Recognition of tubulin-specific chaperone A by an antibody Fv

An arginine projecting from a helix, with other basic side chains beside it and a leucine two turns along, marked the binding site on tubulin-specific chaperone A from Trebouxiaceae. Nothing was tested in the laboratory: the structures and all effects on binding were a model's predictions.

Target sequence: MADQEIRQVKIKTGSVRRLAKELALYEKEREAEQAKVDRLKADGAEIHDLKHAENVLAEASMMIPDTRQRLQAALGDLKYLVAEVEDNPDVIASEEFAAAKAIIAEMEPLFQ

Starting Fv: VH: QVQLKESGPGLVAPSQSLSITCTVSGFSLTSYGVNWVRQPPGKGLEWLGMIIKSGFAFYNSALKSRLSISKDNSKSQVFLKMNSLHTDDTARYYCARENIDSPMYWGQGTTLTVSS VL: DIQMTQSPASLSASVGETVTITCRASGNIVSELAWYQQKQGKSPQLLVYYASYLEDGVPSRFSGSGSGTQYSLKINSLQPEDFGSYYCQHELFPPYTFGGGTKLEIK

The predicted pose of the binder on its target:
Amino acid sequence: MADQEIRQVKIKTGSVRRLAKELALYEKEREAEQAKVDRLKADGAEIHDLKHAENVLAEASMMIPDTRQRLQAALGDLKYLVAEVEDNPDVIASEEFAAAKAIIAEMEPLFQ
Amino acid sequence: QVQLKESGPGLVAPSQSLSITCTVSGFSLTSYGVNWVRQPPGKGLEWLGMIIKSGFAFYNSALKSRLSISKDNSKSQVFLKMNSLHTDDTARYYCARENIDSPMYWGQGTTLTVSS
Amino acid sequence: DIQMTQSPASLSASVGETVTITCRASGNIVSELAWYQQKQGKSPQLLVYYASYLEDGVPSRFSGSGSGTQYSLKINSLQPEDFGSYYCQHELFPPYTFGGGTKLEIK
Repeated sequence: MADQEIRQVKIKTGSVRRLAKELALYEKEREAEQAKVDRLKADGAEIHDLKHAENVLAEASMMIPDTRQRLQAALGDLKYLVAEVEDNPDVIASEEFAAAKAIIAEMEPLFQ
Repeated sequence: QVQLKESGPGLVAPSQSLSITCTVSGFSLTSYGVNWVRQPPGKGLEWLGMIIKSGFAFYNSALKSRLSISKDNSKSQVFLKMNSLHTDDTARYYCARENIDSPMYWGQGTTLTVSS
Repeated sequence: DIQMTQSPASLSASVGETVTITCRASGNIVSELAWYQQKQGKSPQLLVYYASYLEDGVPSRFSGSGSGTQYSLKINSLQPEDFGSYYCQHELFPPYTFGGGTKLEIK
């Protein structure tokens, strides 16, 4: 029972970490594509090139809300699991439980 | 079953360009990114760059003026291009599936020799 | 960019000994660190991720530790199959730089 609970804590913590990393990478992508659009405007680029860059920026921007929503859902799942297992001494002594508590504390402010 | 396989020219002259293809199976490039890593003979690992599932790429800062990573999702292929080759670019080149979920999957690598 | 300084560059040890390899990051990587093992002529294999989590199938004699800028890989009771090269890599954000590597040789 404790081993299975610890494994589930590890899996759900990993899902939160994965989505947080994806979100950070998509935000970096959007920043880079925004900078490209800004440079093209400043340089007086041909309208076709500018519109293409704006479309790429729009696509990059759309990934962020979806990933944020998935992160929020994964965080909720992890919080629910942590609450379910917090009365088991073997689980709360585990490194996996400590890591779960840490990522919850790190991510929760993003959604308040 | 997840697999990655690199294929490239083997031998290239200095100042020319490299093109290596990573062909993947058992996963979709719309779901996972791919890293490129190289290892000169007898030396350590050097991260070259990655392409994320959106198609955007990140690069090693020292090499980014010479590197380009792209992909074709429908062919399950990722492409590494490097311009202005030097003999120092002699190495084994690997592609590896993004290390977000375990396990990590590496190709077996392909050797590039840059020599006159 | 974050640089990884790995030490020692080479290490000789006997079967049954315990060894420790270290990596220092040039900035806080918040435990976003992986350890790889590479045997001669093979691709690297993941041992440890997020500084201390063992990859499935990795023997429990391997352990990772550390936080902030200082990280270690410890191998208790070395076995013959543990000899090879070891690399750390940070995974905070690109570029995902590797340490210089440690060649672990049988004494």

Residues are numbered sequentially along each chain, without an antibody numbering scheme. Binder residues carry the label VH or VL, and all others belong to the target.

Variant 1. The mutation VH I100G, in CDR-H3, increased predicted affinity over the starting design and gave a new running best. The isoleucine had rested against Arg18, whereas glycine only grazed Arg18 and Lys21. Next door, VH Asp101 gained a salt bridge to Arg17. Removing a bulky hydrophobic group may have let the loop settle more comfortably against this basic patch.

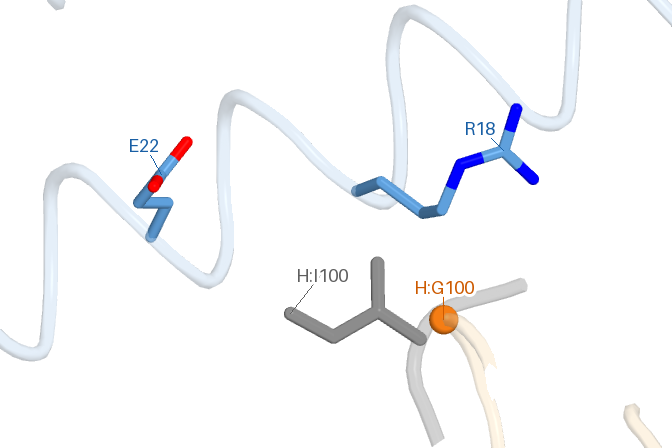
VH I100G near Arg18 and Glu22, with the old side chain in gray, the new residue in orange and target residues in blue. In every panel, a dashed line is a polar contact in that particular model; the discussion ignores those that don't recur across predictions.

Variant 2. VL E91D, in CDR-L3, was predicted to boost binding and was carried forward. Aspartate kept the glutamate's backbone hydrogen bond to Lys21 and added a salt bridge with the same residue. The charge was unchanged, so the shorter side chain probably placed its carboxylate better.

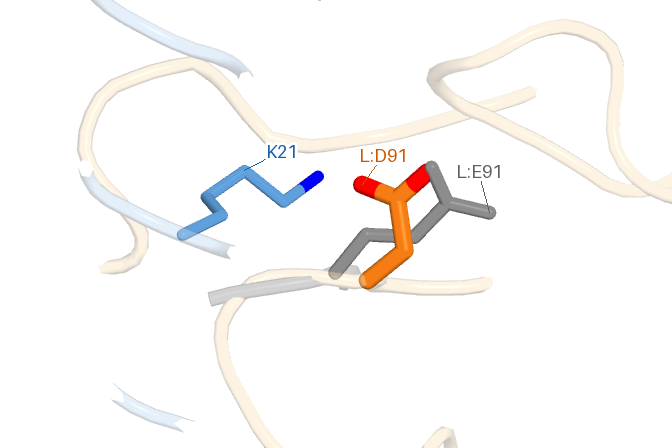
VL E91D beside Lys21 of the target.

Variant 3. Combining VH F56H in CDR-H2 with VL Y53W in CDR-L2 sharply decreased predicted affinity, and neither mutation was kept. VH Phe56 had covered Glu29 and Ala32, but the smaller, more polar histidine reached only Glu29. The tryptophan extended the tyrosine's packing from Lys10 to Thr13 and Ala99. Lost packing in VH or awkward bulk in VL could have been responsible.

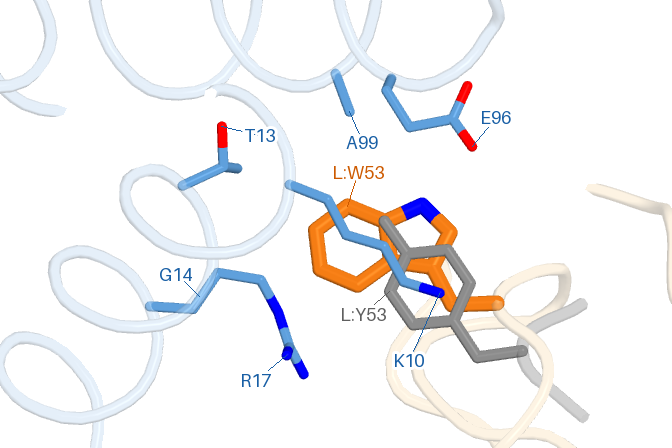
VL Y53W among Lys10, Thr13, Gly14, Arg17, Glu96 and Ala99.

Variant 4. For VH K53Y, in CDR-H2, the predicted effect was strongly negative, so the running best stood. The lysine had formed a salt bridge with Glu22, although it lay near the like charge of Arg70. The variant could not be placed reliably on the target, leaving its contacts unknown. A rigid, neutral ring may have fitted poorly between these charged residues.

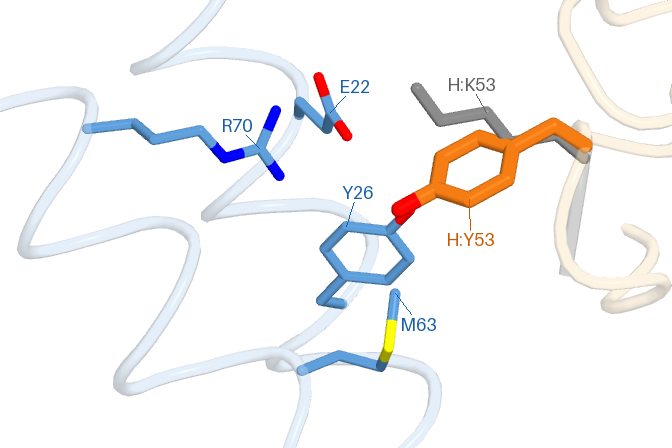
VH K53Y laid onto the earlier design's pose, with Glu22, Tyr26, Met63 and Arg70.

Variant 5. VH K53R was predicted to diminish binding greatly and was set aside. Arginine preserved the salt bridge to Glu22 and added a hydrogen bond to Tyr26, so the contacts did not explain the loss.

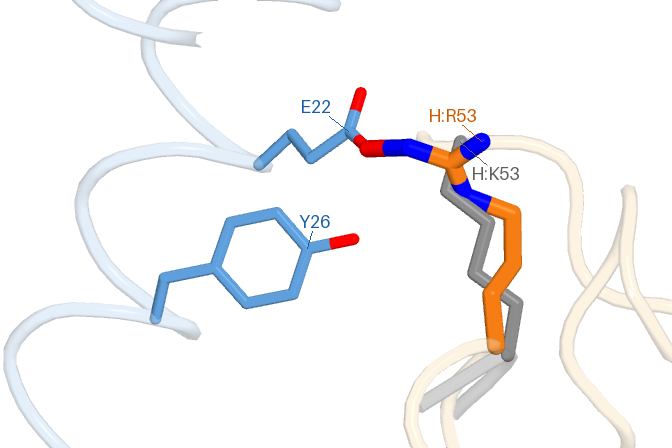
VH K53R with Glu22 and Tyr26.

Variant 6. In CDR-L2, VL Y50M was predicted to be very harmful, and the tyrosine stayed. Both side chains lay against Arg17. An aromatic ring can stack with arginine's flat, charged guanidinium group in a way that flexible methionine cannot, which may account for the difference.

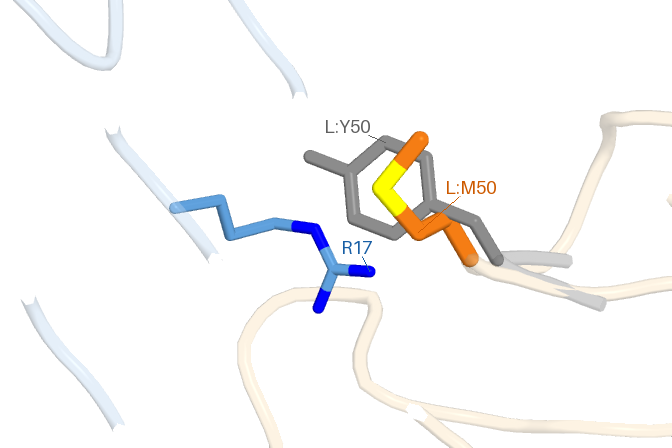
VL Y50M next to Arg17.

Variant 7. With VH D101S in CDR-H3 and VL F93G in CDR-L3, predicted affinity decreased steeply, and the pair was dropped. VH Asp101 had formed salt bridges with Arg17 and Arg18 and leaned on the latter, whereas serine simply rested against Lys21. VL Phe93 had spanned Ala24, Leu25 and Lys28, while glycine scarcely reached Lys28. Charge pairing and hydrophobic cover disappeared together, so their costs could not be separated.

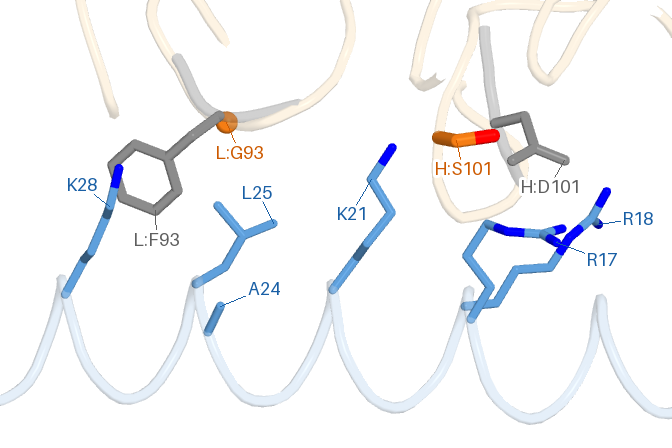
VH D101S and VL F93G with Arg17, Arg18, Lys21, Ala24, Leu25 and Lys28.

Variant 8. VH F56M together with VH G100H had a strongly negative predicted effect, leaving the running best unchanged. Beforehand, VH Phe56 had lain over Glu29 and Ala32, and VH Gly100 had brushed Arg18. No trustworthy arrangement emerged for the new complex. Losing the phenyl ring and restoring bulk to CDR-H3 were both plausible causes, in keeping with variants 3 and 1.

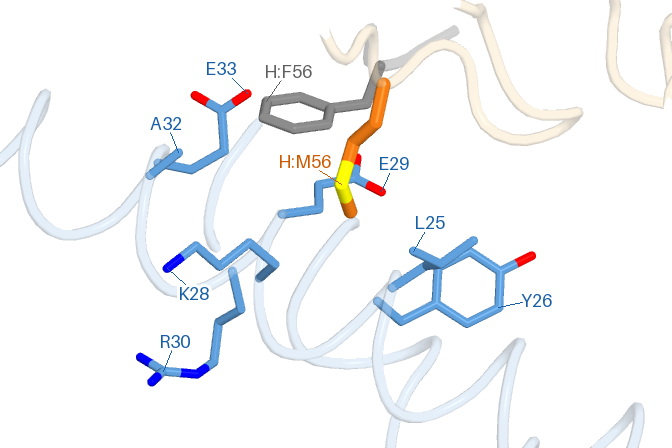
VH F56M superimposed on the earlier design's pose, near Leu25, Tyr26, Lys28, Glu29, Ala32 and Glu33.

Variant 9. The CDR-H2 mutation VH F58N was predicted to diminish binding severely and was not retained. Phenylalanine had packed against Leu25 and Lys28, and the asparagine variant's position on the target was uncertain. A small polar amide was probably a poor partner for a leucine and the hydrocarbon stem of a lysine.

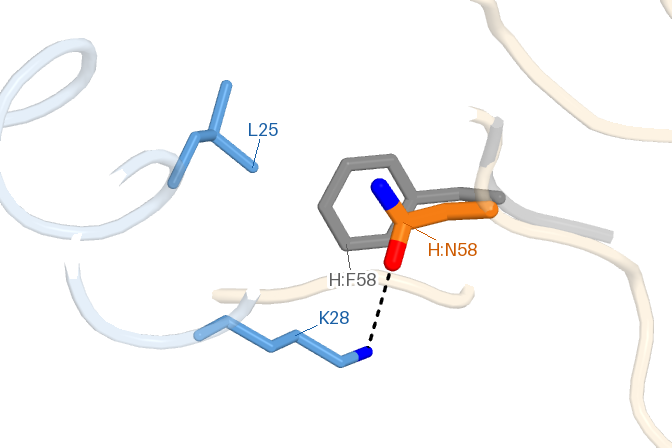
VH F58N with Leu25 and Lys28.

Variant 10. VH S54T in CDR-H2 and VL Y53F in CDR-L2 were jointly predicted to be helpful, and both entered the running best. Threonine retained the serine's hydrogen bond to Glu29 and, with its extra methyl group, packed against Tyr26, Glu29 and Met63. Phenylalanine kept the tyrosine's contact with Lys10 and also met Thr13, Glu96 and Ala99. Elsewhere, VL Tyr50 reached Ala99, VL Leu54 made a backbone hydrogen bond to Lys10, and VL Asp91 gained a salt bridge to Arg17, while VH Lys53 lost its bridge to Glu22. Closer packing seemed to outweigh that loss, although neither mutation could be credited alone.

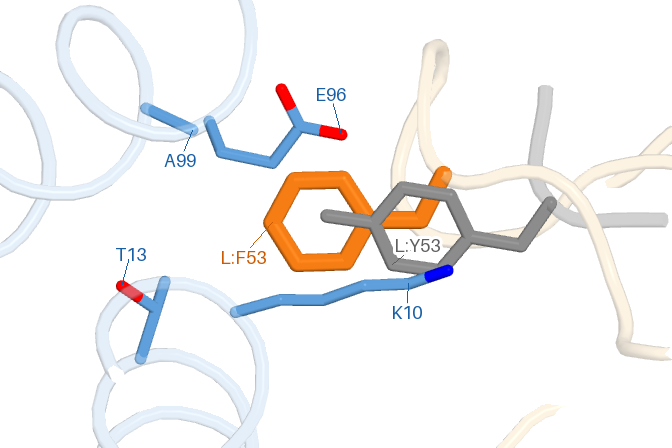
VL Y53F among Lys10, Thr13, Glu96 and Ala99.

Variant 11. VL V30I, in CDR-L1, left predicted affinity about the same and was not adopted. Valine and isoleucine each made only glancing contact with Glu106, so the added carbon apparently found little to engage.

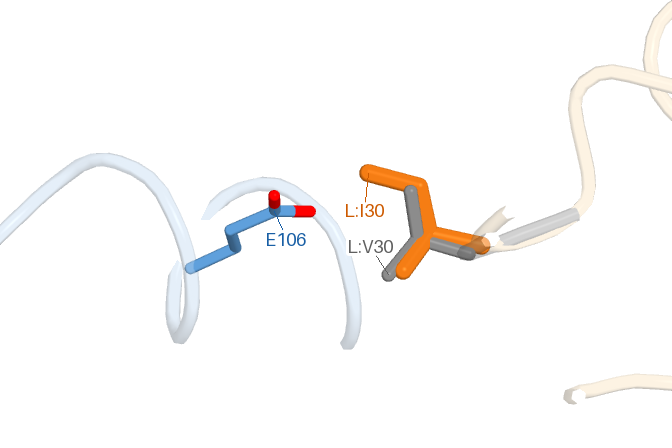
VL V30I near Glu106.

Variant 12. The predicted effect of VH S102G, in CDR-H3, was neutral, and serine remained. Its slight contact with Arg17 vanished, while VH Gly100 gained a backbone hydrogen bond to that arginine. These small changes may have offset each other.

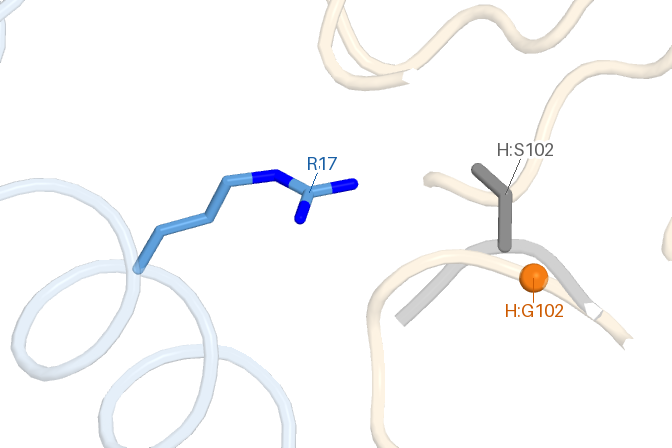
VH S102G beside Arg17.

Variant 13. VH K53R, now made on variant 10, was predicted to be harmless but did not displace the running best. Here the lysine only skimmed Tyr26 and Met63. Arginine formed a hydrogen bond to Tyr26 but approached the like charge of Arg70. The contrast with variant 5 suggested that this position had become more tolerant once the lysine was no longer paired with Glu22.

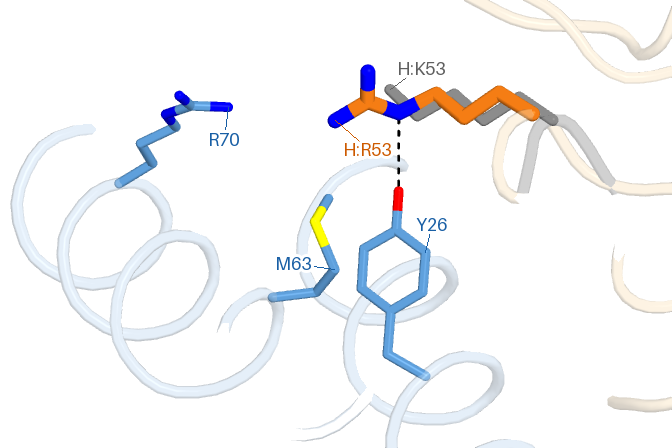
VH K53R with Tyr26, Met63 and Arg70.

Variant 14. VL E32D, in CDR-L1, made little difference to predicted affinity, and glutamate was kept. It had packed against Arg17 and Lys21 and formed salt bridges with them. Aspartate retained only the bridge to Arg17, and VH Asp101 lost its own bridge to that residue. The acidic groups around this patch may have been partly redundant.

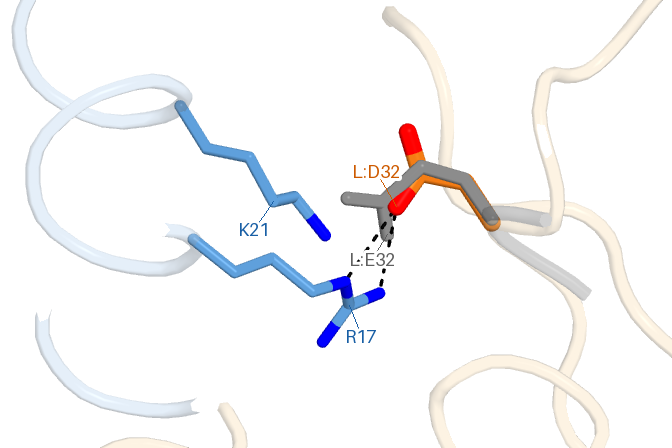
VL E32D with Arg17 and Lys21.

Variant 15. Together, VH G33D in CDR-H1 and VH E98D in CDR-H3 were predicted neither to boost nor to diminish binding, and were left behind. Neither original residue had a persistent contact with the target. VH Asp33 just reached Leu25, and VH Asp98 stayed unengaged. VH Lys53 recovered its salt bridge to Glu22 without a net predicted gain.

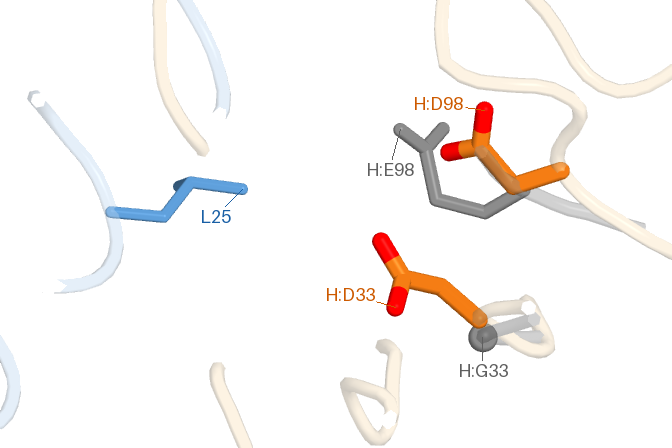
VH G33D and VH E98D, shown with Leu25.

Variant 16. Pairing VL V30I with VL E32D had a neutral predicted effect, and the running best held. As in the separate variants, isoleucine stayed at the fringe of Glu106, and aspartate paired with Arg17 while giving up Lys21. There was no sign that the mutations cooperated.

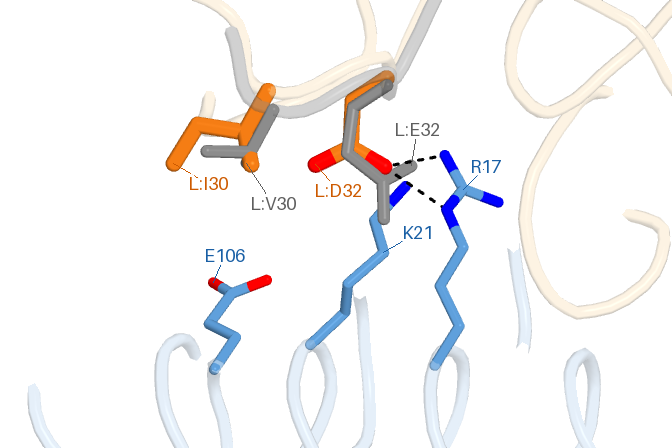
VL V30I and VL E32D with Arg17, Lys21 and Glu106.

The best design overall was variant 10, which carried VH I100G, VH S54T, VL Y53F and VL E91D. Its predicted binding was far better than that of the starting Fv, and its interface was modelled with confidence.

Final Fv: VH: QVQLKESGPGLVAPSQSLSITCTVSGFSLTSYGVNWVRQPPGKGLEWLGMIIKTGFAFYNSALKSRLSISKDNSKSQVFLKMNSLHTDDTARYYCARENGDSPMYWGQGTTLTVSS VL: DIQMTQSPASLSASVGETVTITCRASGNIVSELAWYQQKQGKSPQLLVYYASFLEDGVPSRFSGSGSGTQYSLKINSLQPEDFGSYYCQHDLFPPYTFGGGTKLEIK

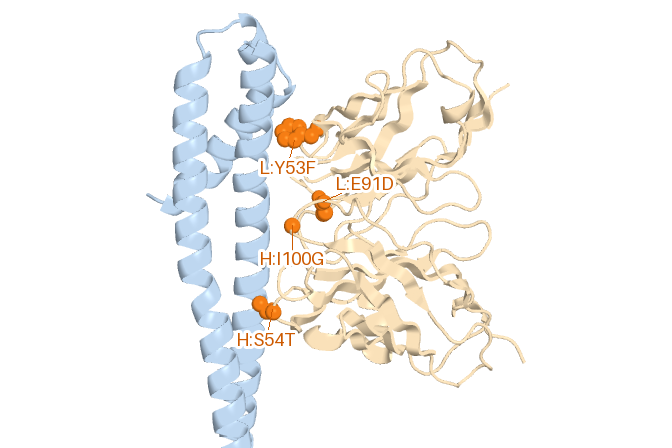
The whole final complex, with the target in pale blue, the binder in pale orange and the side chains that differ from the start as orange spheres.

Against this target, the predictions favored acidic side chains around Arg17, Arg18 and Lys21. These were VH Asp101, an aspartate in preference to glutamate at VL 91, and either acid at VL 32. Beside them, the preferred residues were aromatic VL Tyr50 against Arg17 and glycine at VH 100, whose backbone formed a hydrogen bond to Lys21 in the final model.

Farther along the helix, from Ala24 to Ala32, the favored surface was hydrophobic, supplied by VH Ile52, VH Phe56, VH Phe58, VL Phe93 and VL Pro94. A small hydrogen-bonding threonine at VH 54, facing Glu29, and a phenylalanine at VL 53, facing Lys10 and Ala99, were favored as a pair.

The predictions argued against giving up the rings at VL 50 and VH 58. From combined mutations only, they also cautioned against replacing VH Phe56, VH Asp101 or VL Phe93, and against tryptophan at VL 53. Bulk at VH 100 was best avoided, and lysine was the safest choice at VH 53, where even the conservative change to arginine was tolerated in only one of the two backgrounds tried.